# Changing a nanobody against a bacterial CHRD domain-containing protein

Target, a bacterial CHRD domain-containing protein: MKKTLLIAAMLTFGAGQALAAAHFFSADASVNSNGALVVSFDEAGVGNATVLESLTAQGTAVYACINHGGKNPSASNKTTVTGAVRADGTFPATKNGRVRGSLEAGPPDEGNFACPSGQDLIIACVRYTDVLLTDLTNGVSIVPTGTFSRNFFSIPGSCPN

Starting nanobody, numbered sequentially along the chain: EVQLVESGGGLVQPGRSLTLSCAASGFTLTNLWNGWYRQAPGKQRELVAAIQYTFTVYADSVKGRFTISRDNAKNSIYLQMNSLRPEDTALYYCARHNAEGGRDLEAVWGQGTQVTVSS

Folding the sequences together gives this model.
Amino acid sequence: MKKTLLIAAMLTFGAGQALAAAHFFSADASVNSNGALVVSFDEAGVGNATVLESLTAQGTAVYACINHGGKNPSASNKTTVTGAVRADGTFPATKNGRVRGSLEAGPPDEGNFACPSGQDLIIACVRYTDVLLTDLTNGVSIVPTGTFSRNFFSIPGSCPN
Amino acid sequence: EVQLVESGGGLVQPGRSLTLSCAASGFTLTNLWNGWYRQAPGKQRELVAAIQYTFTVYADSVKGRFTISRDNAKNSIYLQMNSLRPEDTALYYCARHNAEGGRDLEAVWGQGTQVTVSS
């Protein structure tokens, strides 16, 4: 009995496969102490070109007011802001076609929300959704993994402990 | 069948304008990046312009001359090319970017439309 193994379809549609060189090894998200989304990435197969990377997300931030020396923000003096955030960067490749870098986006700003005299504006919590990292030079995109929210202060009903 | 089909290329004199169109069929354009790329003979493919929602990106060489737009009702993206130069001569490709959680995906590419700028 002859073993006939035929891998169909991998023979290719032809020319386009040559462009499949770029590849993200990783894209890892975190939220820094200022409430910004930070994505660190490691990409290979980019040749010797400088690559344009774009980080986009939808950010939601809760801003509140806190008394000077206070421990807890006012639950009644707060605002929630939702907005798109973006950061772009150009990254030169190493001689091995490797790019490592990071991008920082957001948080959406508080707009016209302001605190009365005797109180300071703080960010109580943030959350990022629809997070996307795109190598616009090479046509490769990834949804990062990791952490997409951070709580700095608790506000019942708005920001968890 | 899933396709991106470019149209609107041609031979034009320097300083003139063209509009390229890219129609998607077999799938709906996503809210990911959509873009125009070009490749001249013997050169690497390069980004020309891209759009995601209201965000746009342009190559420095075309900034101020080219405009990308998207029409979701027609499932199409467009490239308005003004003040064309001989250096804009290339095969122009439409691309739709893809993404999946935790791993990367390559864009879907069209077959291209030729733009030739020559006197």
């Amino acid at each position: 009995m002859k073993k006939t193994l035929l891998i169909a379809a991998m023979l290719t549609f032809g020319a386009g496969q040559a462009l499949a060189a770029a590849h993200f090894f990783s894209a890892d998200a975190s939220v820094n102490s200022n409430g910004a989304l930070v994505v660190s990435f490691d990409e290979a197969g980019v040749g010797n070109a400088t690559v344009l990377e774009s980080l986009t997300a939808q950010g939601t931030a809760v801003y509140a007011c806190i008394n000077h020396g206070g421990k807890n923000p006012s639950a009644s003096n707060k605002t929630t802001v939702t907005g798109a955030v973006r950061a772009d960067g150009t990254f030169p490749a190493t001689k091995n076609g490797r790019v490592r870098g990071s991008l920082e986006a957001g948080p959406p700003d508080e707009g016209n929300f302001a605190c009365p005299s005797g109180q300071d504006l703080i960010i109580a919590c943030v959350r990022y959704t629809d997070v996307l990292l795109t190598d616009l030079t090479n046509g490769v995109s990834i949804v990062p993994t990791g952490t997409f929210s951070r709580n700095f202060f608790s506000i019942p009903g708005s920001c968890p402990n | 069948e899933v396709q991106l089909v470019e149209s609107g290329g041609g031979l034009v004199q320097p300083g003139r304008s063209l509009t390229l169109s890219c129609a998607a069929s077999g799938f709906t354009l996503t809210n990911l990046w959509n873009g125009w790329y070009r490749q001249a003979p013997g050169k690497q493919r390069e980004l020309v312009a891209a759009i995601q929602y209201t965000f746009t990106v342009y190559a420095d060489s075309v900034k101020g001359r080219f405009t990308i737009s998207r029409d979701n009702a027609k499932n199409s993206i467009y490239l308005q090319m003004n003040s064309l130069r001989p250096e804009d001569t290339a095969l122009y490709y439409c691309a739709r970017h893809n993404a999946e959680g935790g791993r990367d995906l390559e864009a879907v590419w069209g077959q291209g439309t030729q733009v030739t700028v020559s006197s």

All structures and binding effects here are computed rather than measured, so experiments might show something different.

## CDR3 and CDR1

Problem: Does predicted binding go down after the binder change E100L?

Solution: Yes, it goes down. Glu100 only grazes target Val143, whereas Leu100 rests against target Ile142 and forms backbone hydrogen bonds with Ser141 and Val143. However, binder Ala99 loses its contacts with target Ser141 and Ile142, and binder His97 its hydrogen bond to Ser141. The leucine may gain its place at its neighbours' expense. The starting design remains the parent, the best design so far on which each step builds.

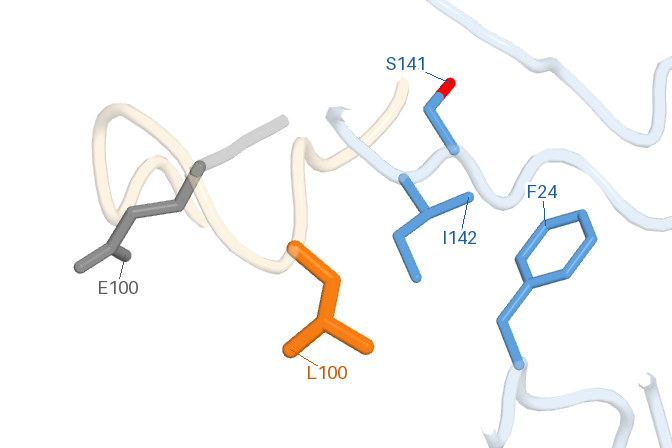
E100L near target Phe24, Ser141 and Ile142, with the old side chain gray, the new one orange and target residues blue. The close-ups each come from a single predicted structure, whose polar contacts are dashed; the description keeps to bonds found in a majority of the models.

Problem: If we introduce G101R, should we expect the binder to improve?

Solution: Yes, improvement is expected. Gly101 hardly reaches target Val143, but Arg101 lies against Val143 and Thr145 and hydrogen-bonds to the backbone of target Gly146. Binder Glu100 also gains a backbone bond to Val143. The added reach probably outweighs a lost contact between binder Asp104 and target Val140. G101R is carried forward.

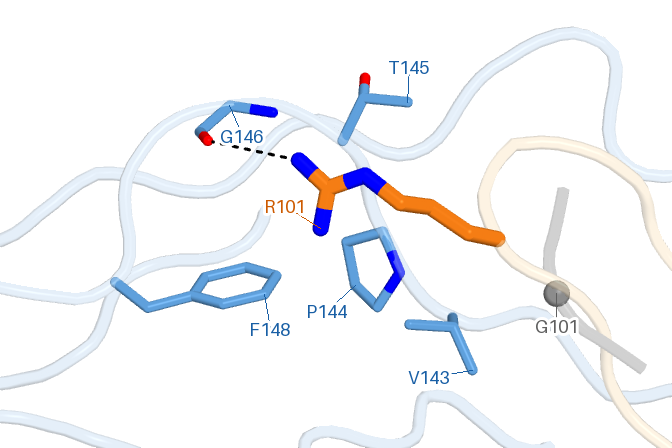
G101R beside the target stretch from Val143 to Gly146, and Phe148.

Problem: Is W33M likely to hurt the interaction with the target?

Solution: No, it is predicted to help. In CDR1, Trp33 touches target Ser54, Thr134 and Leu136, while Met33 keeps only Leu136. Binder Ala50 now meets that leucine too, and binder Tyr53 reaches target Gln58 and Ala84. Binder Phe55 leaves target Thr56, and binder His97 loses its bond to target Ser141. The slimmer, flexible methionine may let CDR2 settle better. W33M joins the parent.

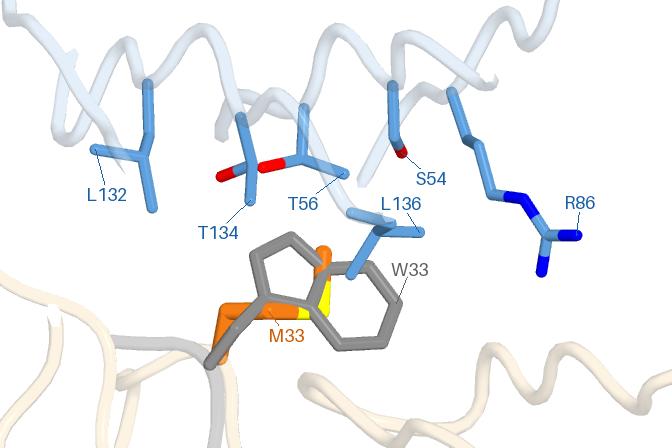
W33M among target residues including Ser54, Thr134 and Leu136.

## CDR3 along the target strand

Problem: If A99N goes into the binder, is the modelled complex more or less stable?

Solution: It is predicted to be far less stable. Ala99 fits against target Ser141 and Ile142, whereas Asn99 contacts target Leu132. Despite new contacts from binder Asn98 and Asp104, binder Glu100 loses its bond to target Val143, and binder Arg101 lets go of target Thr145 and Gly146. A larger, polar residue seems to disturb the loop's fit, so Ala99 stays.

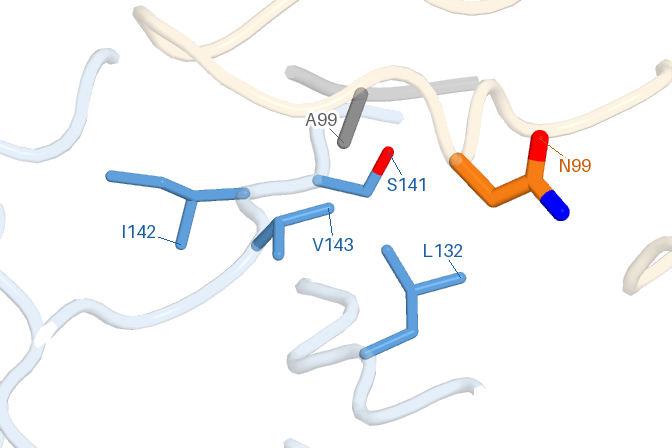
A99N with target Leu132, Ser141, Ile142 and Val143.

Problem: With L105A, would the binder be expected to hold the target more firmly?

Solution: Yes, a firmer hold is predicted. Leucine and alanine make the same backbone hydrogen bond with target Ser141, and binder Asp104 gains a contact with target Ile142. Position 105 apparently works through its main chain, and trimming the side chain may help the loop sit closer. L105A enters the parent.

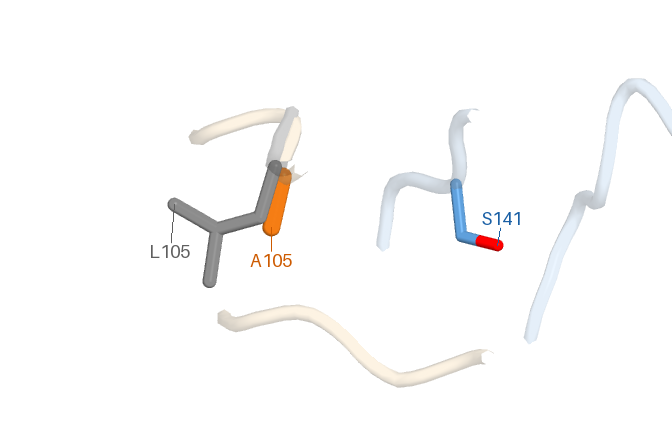
L105A next to target Ser141.

Problem: Would you keep the A107P variant or drop it?

Solution: Either way, predicted binding hardly shifts, and the parent keeps Ala107. Both residues touch target Gly139, but the backbone hydrogen bond to it disappears with proline, which has no amide hydrogen. The contacts do not explain why this costs so little.

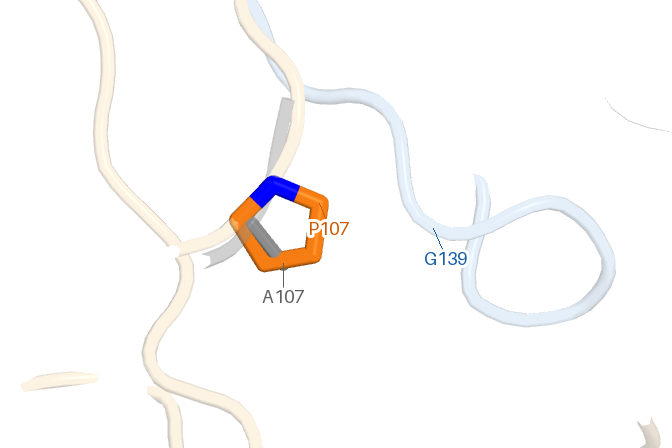
A107P next to target Gly139.

Problem: After R103N, does predicted binding fall?

Solution: No, it stays about level. Arginine and asparagine both merely brush target Ser141 and Ile142, suggesting that the positive charge contributes little here. The parent is unchanged.

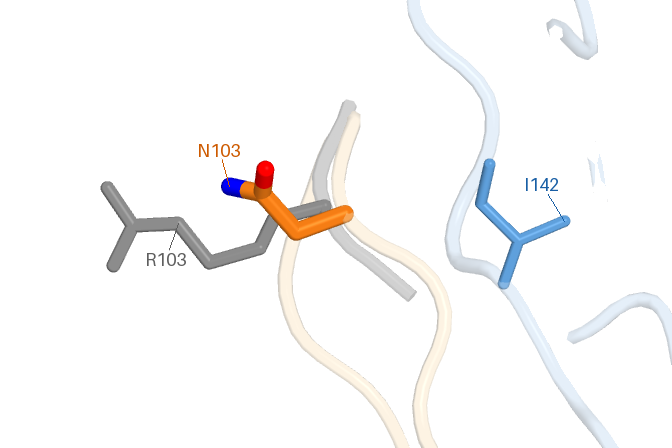
R103N near target Ile142.

Problem: Should we expect a better binder if we introduce G102Y?

Solution: No, expect a large decline. Gly102 bonds backbone to backbone with target Val143, and tyrosine trades that bond for contact with target Thr145. Binder Asn98 gains a bond to target Ser141, but binder Ala99 comes away from the strand and binder Arg101 from Thr145. The loop may need a shape that glycine adopts most easily. The change is discarded.

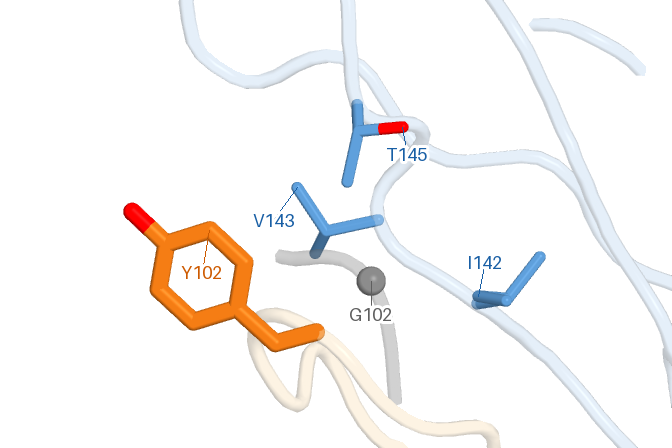
G102Y with target Ile142, Val143 and Thr145.

Problem: Could you tell me whether G102K is likely to hurt the interaction?

Solution: Yes, it is predicted to hurt badly. Lys102 loses glycine's backbone bond and only skims target Val143 and Thr145. Binder Glu100 no longer bonds to Val143, and binder Arg101 loses contact with both residues. Since a flexible, charged chain fares much like an aromatic ring, losing glycine is the likely cause. Gly102 stays.

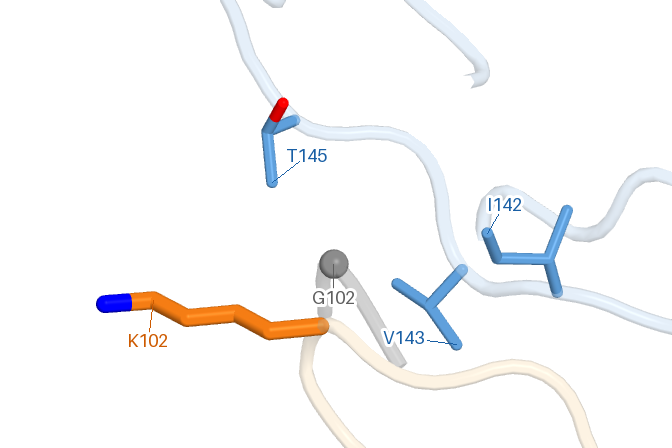
G102K with target Ile142, Val143 and Thr145.

Problem: With G102L in the binder, would the modelled complex be more or less stable?

Solution: Much less stable, by prediction. Glycine's bond to target Val143 is gone, Leu102 finds no lasting contact, and the binder shifts on the target. Binder Tyr53, Val57 and His97 gain contacts, while others made by Ala50, Tyr53 and Ala99 vanish. A hydrophobic side chain seems no better a substitute for glycine, and the parent stands.

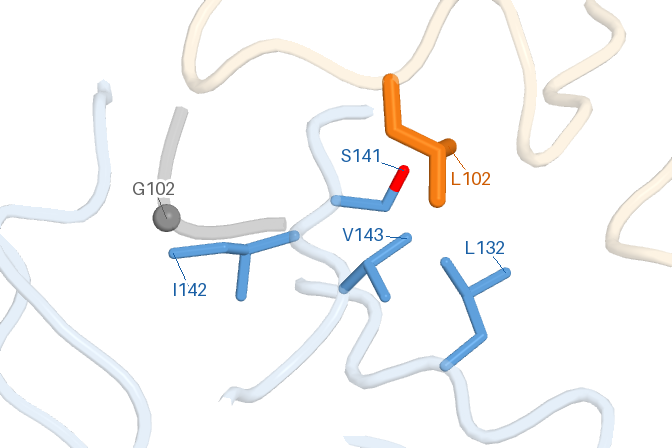
G102L near target Leu132 and Ser141 to Val143, with the old binder laid onto the new pose.

## CDR2

Problem: Given V57I, would the binder be expected to grip more firmly?

Solution: No, the predicted grip is about as firm as before. Val57 sits at the edge of contact with target Leu52, Arg86 and Asp88. Isoleucine's extra carbon brings it against Arg86, apparently too small a gain to matter. The parent retains valine.

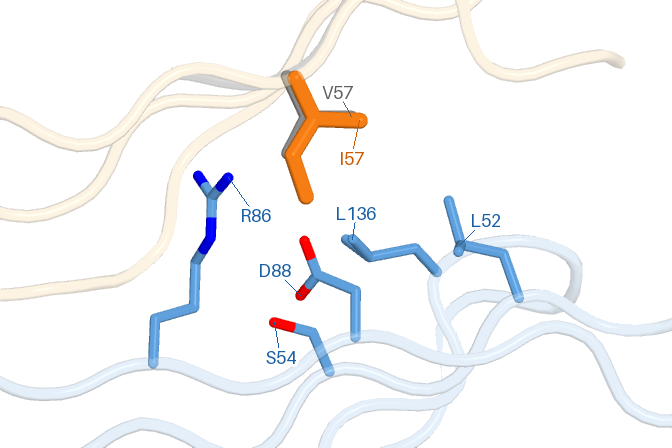
V57I among target residues including Leu52, Arg86 and Asp88.

## The base and tip of CDR3

Problem: Is R101E a variant to keep or to drop?

Solution: Either would do, as predicted binding is about the same, and Arg101 stays. Glutamate loses the hydrogen bond to target Gly146 but still lies along target Val143 and Thr145. Tolerance of a charge reversal suggests that covering this surface matters more than the charge or that bond.

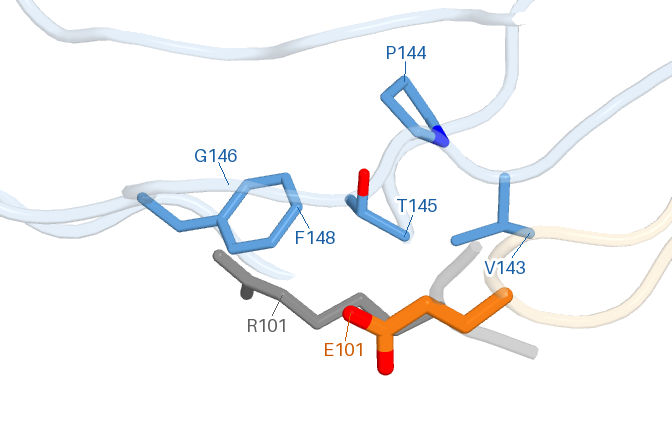
R101E beside target Val143 to Gly146, and Phe148.

Problem: Does computed binding drop after H97T?

Solution: Yes, it drops. His97 nestles against target Thr134, Leu136 and Gly139, while the shorter threonine touches target Leu132 and Ser141 instead. Binder Ala50 loses target Leu136, binder Ala107 no longer rests on target Gly139, and binder Tyr53 exchanges target Gln58 for a bond to Asp130. The ring probably fills a space that threonine cannot, and the parent keeps it.

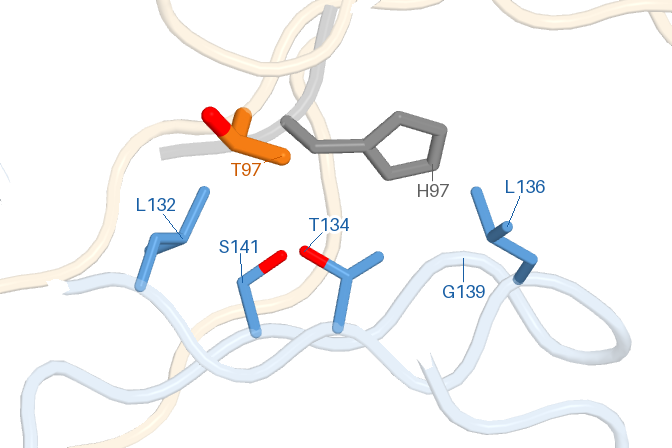
H97T with target Leu132, Thr134, Leu136, Gly139 and Ser141.

Problem: If we make R101Y, should we expect an improvement?

Solution: No, expect no meaningful difference. Tyrosine preserves arginine's contacts with target Val143, Thr145 and Gly146 and adds target Pro144 and Phe148. The benefit seems to level off once Val143 and Thr145 are covered. Arg101 remains.

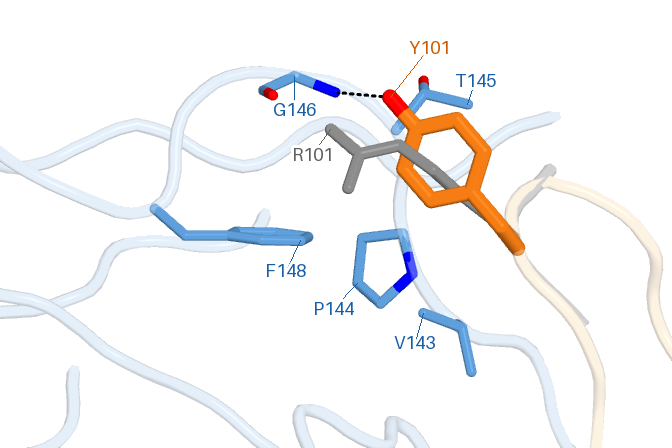
R101Y beside target Val143 to Gly146, and Phe148.

Problem: Is R103I likely to harm the interaction?

Solution: No, the predicted interaction stays much the same. Like arginine, isoleucine scarcely meets target Ser141 and Ile142, so its hydrophobic surface probably has little to bury against. The parent is kept.

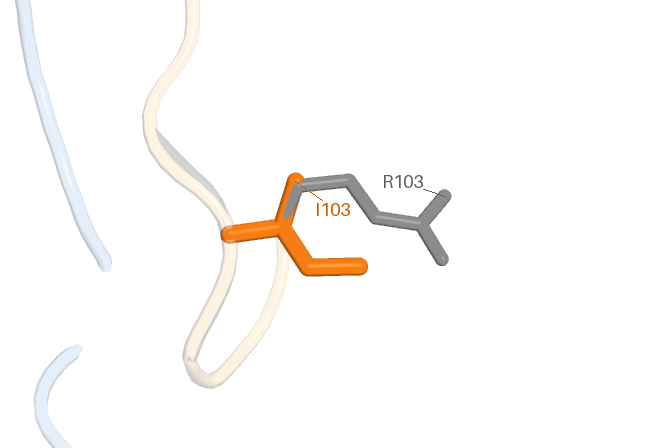
R103I, with no target residue close enough to be drawn.

## The whole interface

The best design carries W33M/G101R/L105A and is predicted to bind far better than the start, with a confidently modelled interface.

Its sequence: EVQLVESGGGLVQPGRSLTLSCAASGFTLTNLMNGWYRQAPGKQRELVAAIQYTFTVYADSVKGRFTISRDNAKNSIYLQMNSLRPEDTALYYCARHNAERGRDAEAVWGQGTQVTVSS

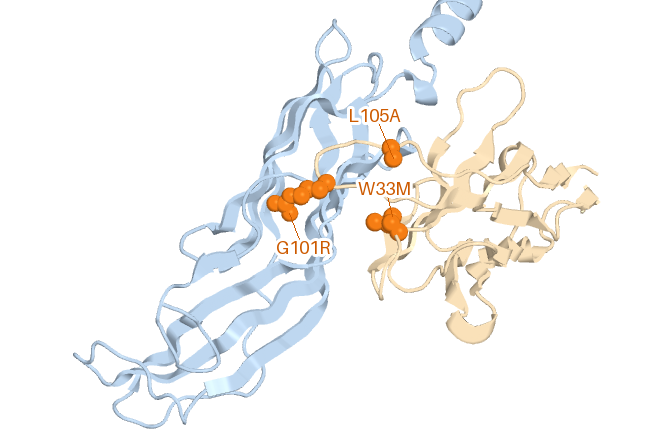
The final complex, with the target pale blue, the binder pale orange and side chains that differ from the start as orange spheres.

The predictions favor a CDR3 whose backbone pairs with the target strand from Gly139 to Val143, through binder positions 100, 102, 105 and 107. Small residues suit this loop: glycine at 102 and alanine at 99 and 105. Position 101 does best with a side chain long enough to cover target Val143 and Thr145, whether arginine, glutamate or tyrosine.

Target Leu136 is another focus, surrounded by binder Met33, Tyr37, Leu47, Ala50 and His97. Here the predictions favor methionine over tryptophan at 33, and histidine over threonine at 97. Binder Gln52, Tyr53, Phe55, Thr56 and Asp104 also make contacts, though no step tests them.

The changes tried at binder positions 57, 103 and 107 make little predicted difference. Those to avoid are replacing Gly102, or placing asparagine at 99, leucine at 100 or threonine at 97, all of which cost contacts elsewhere in the modelled interface.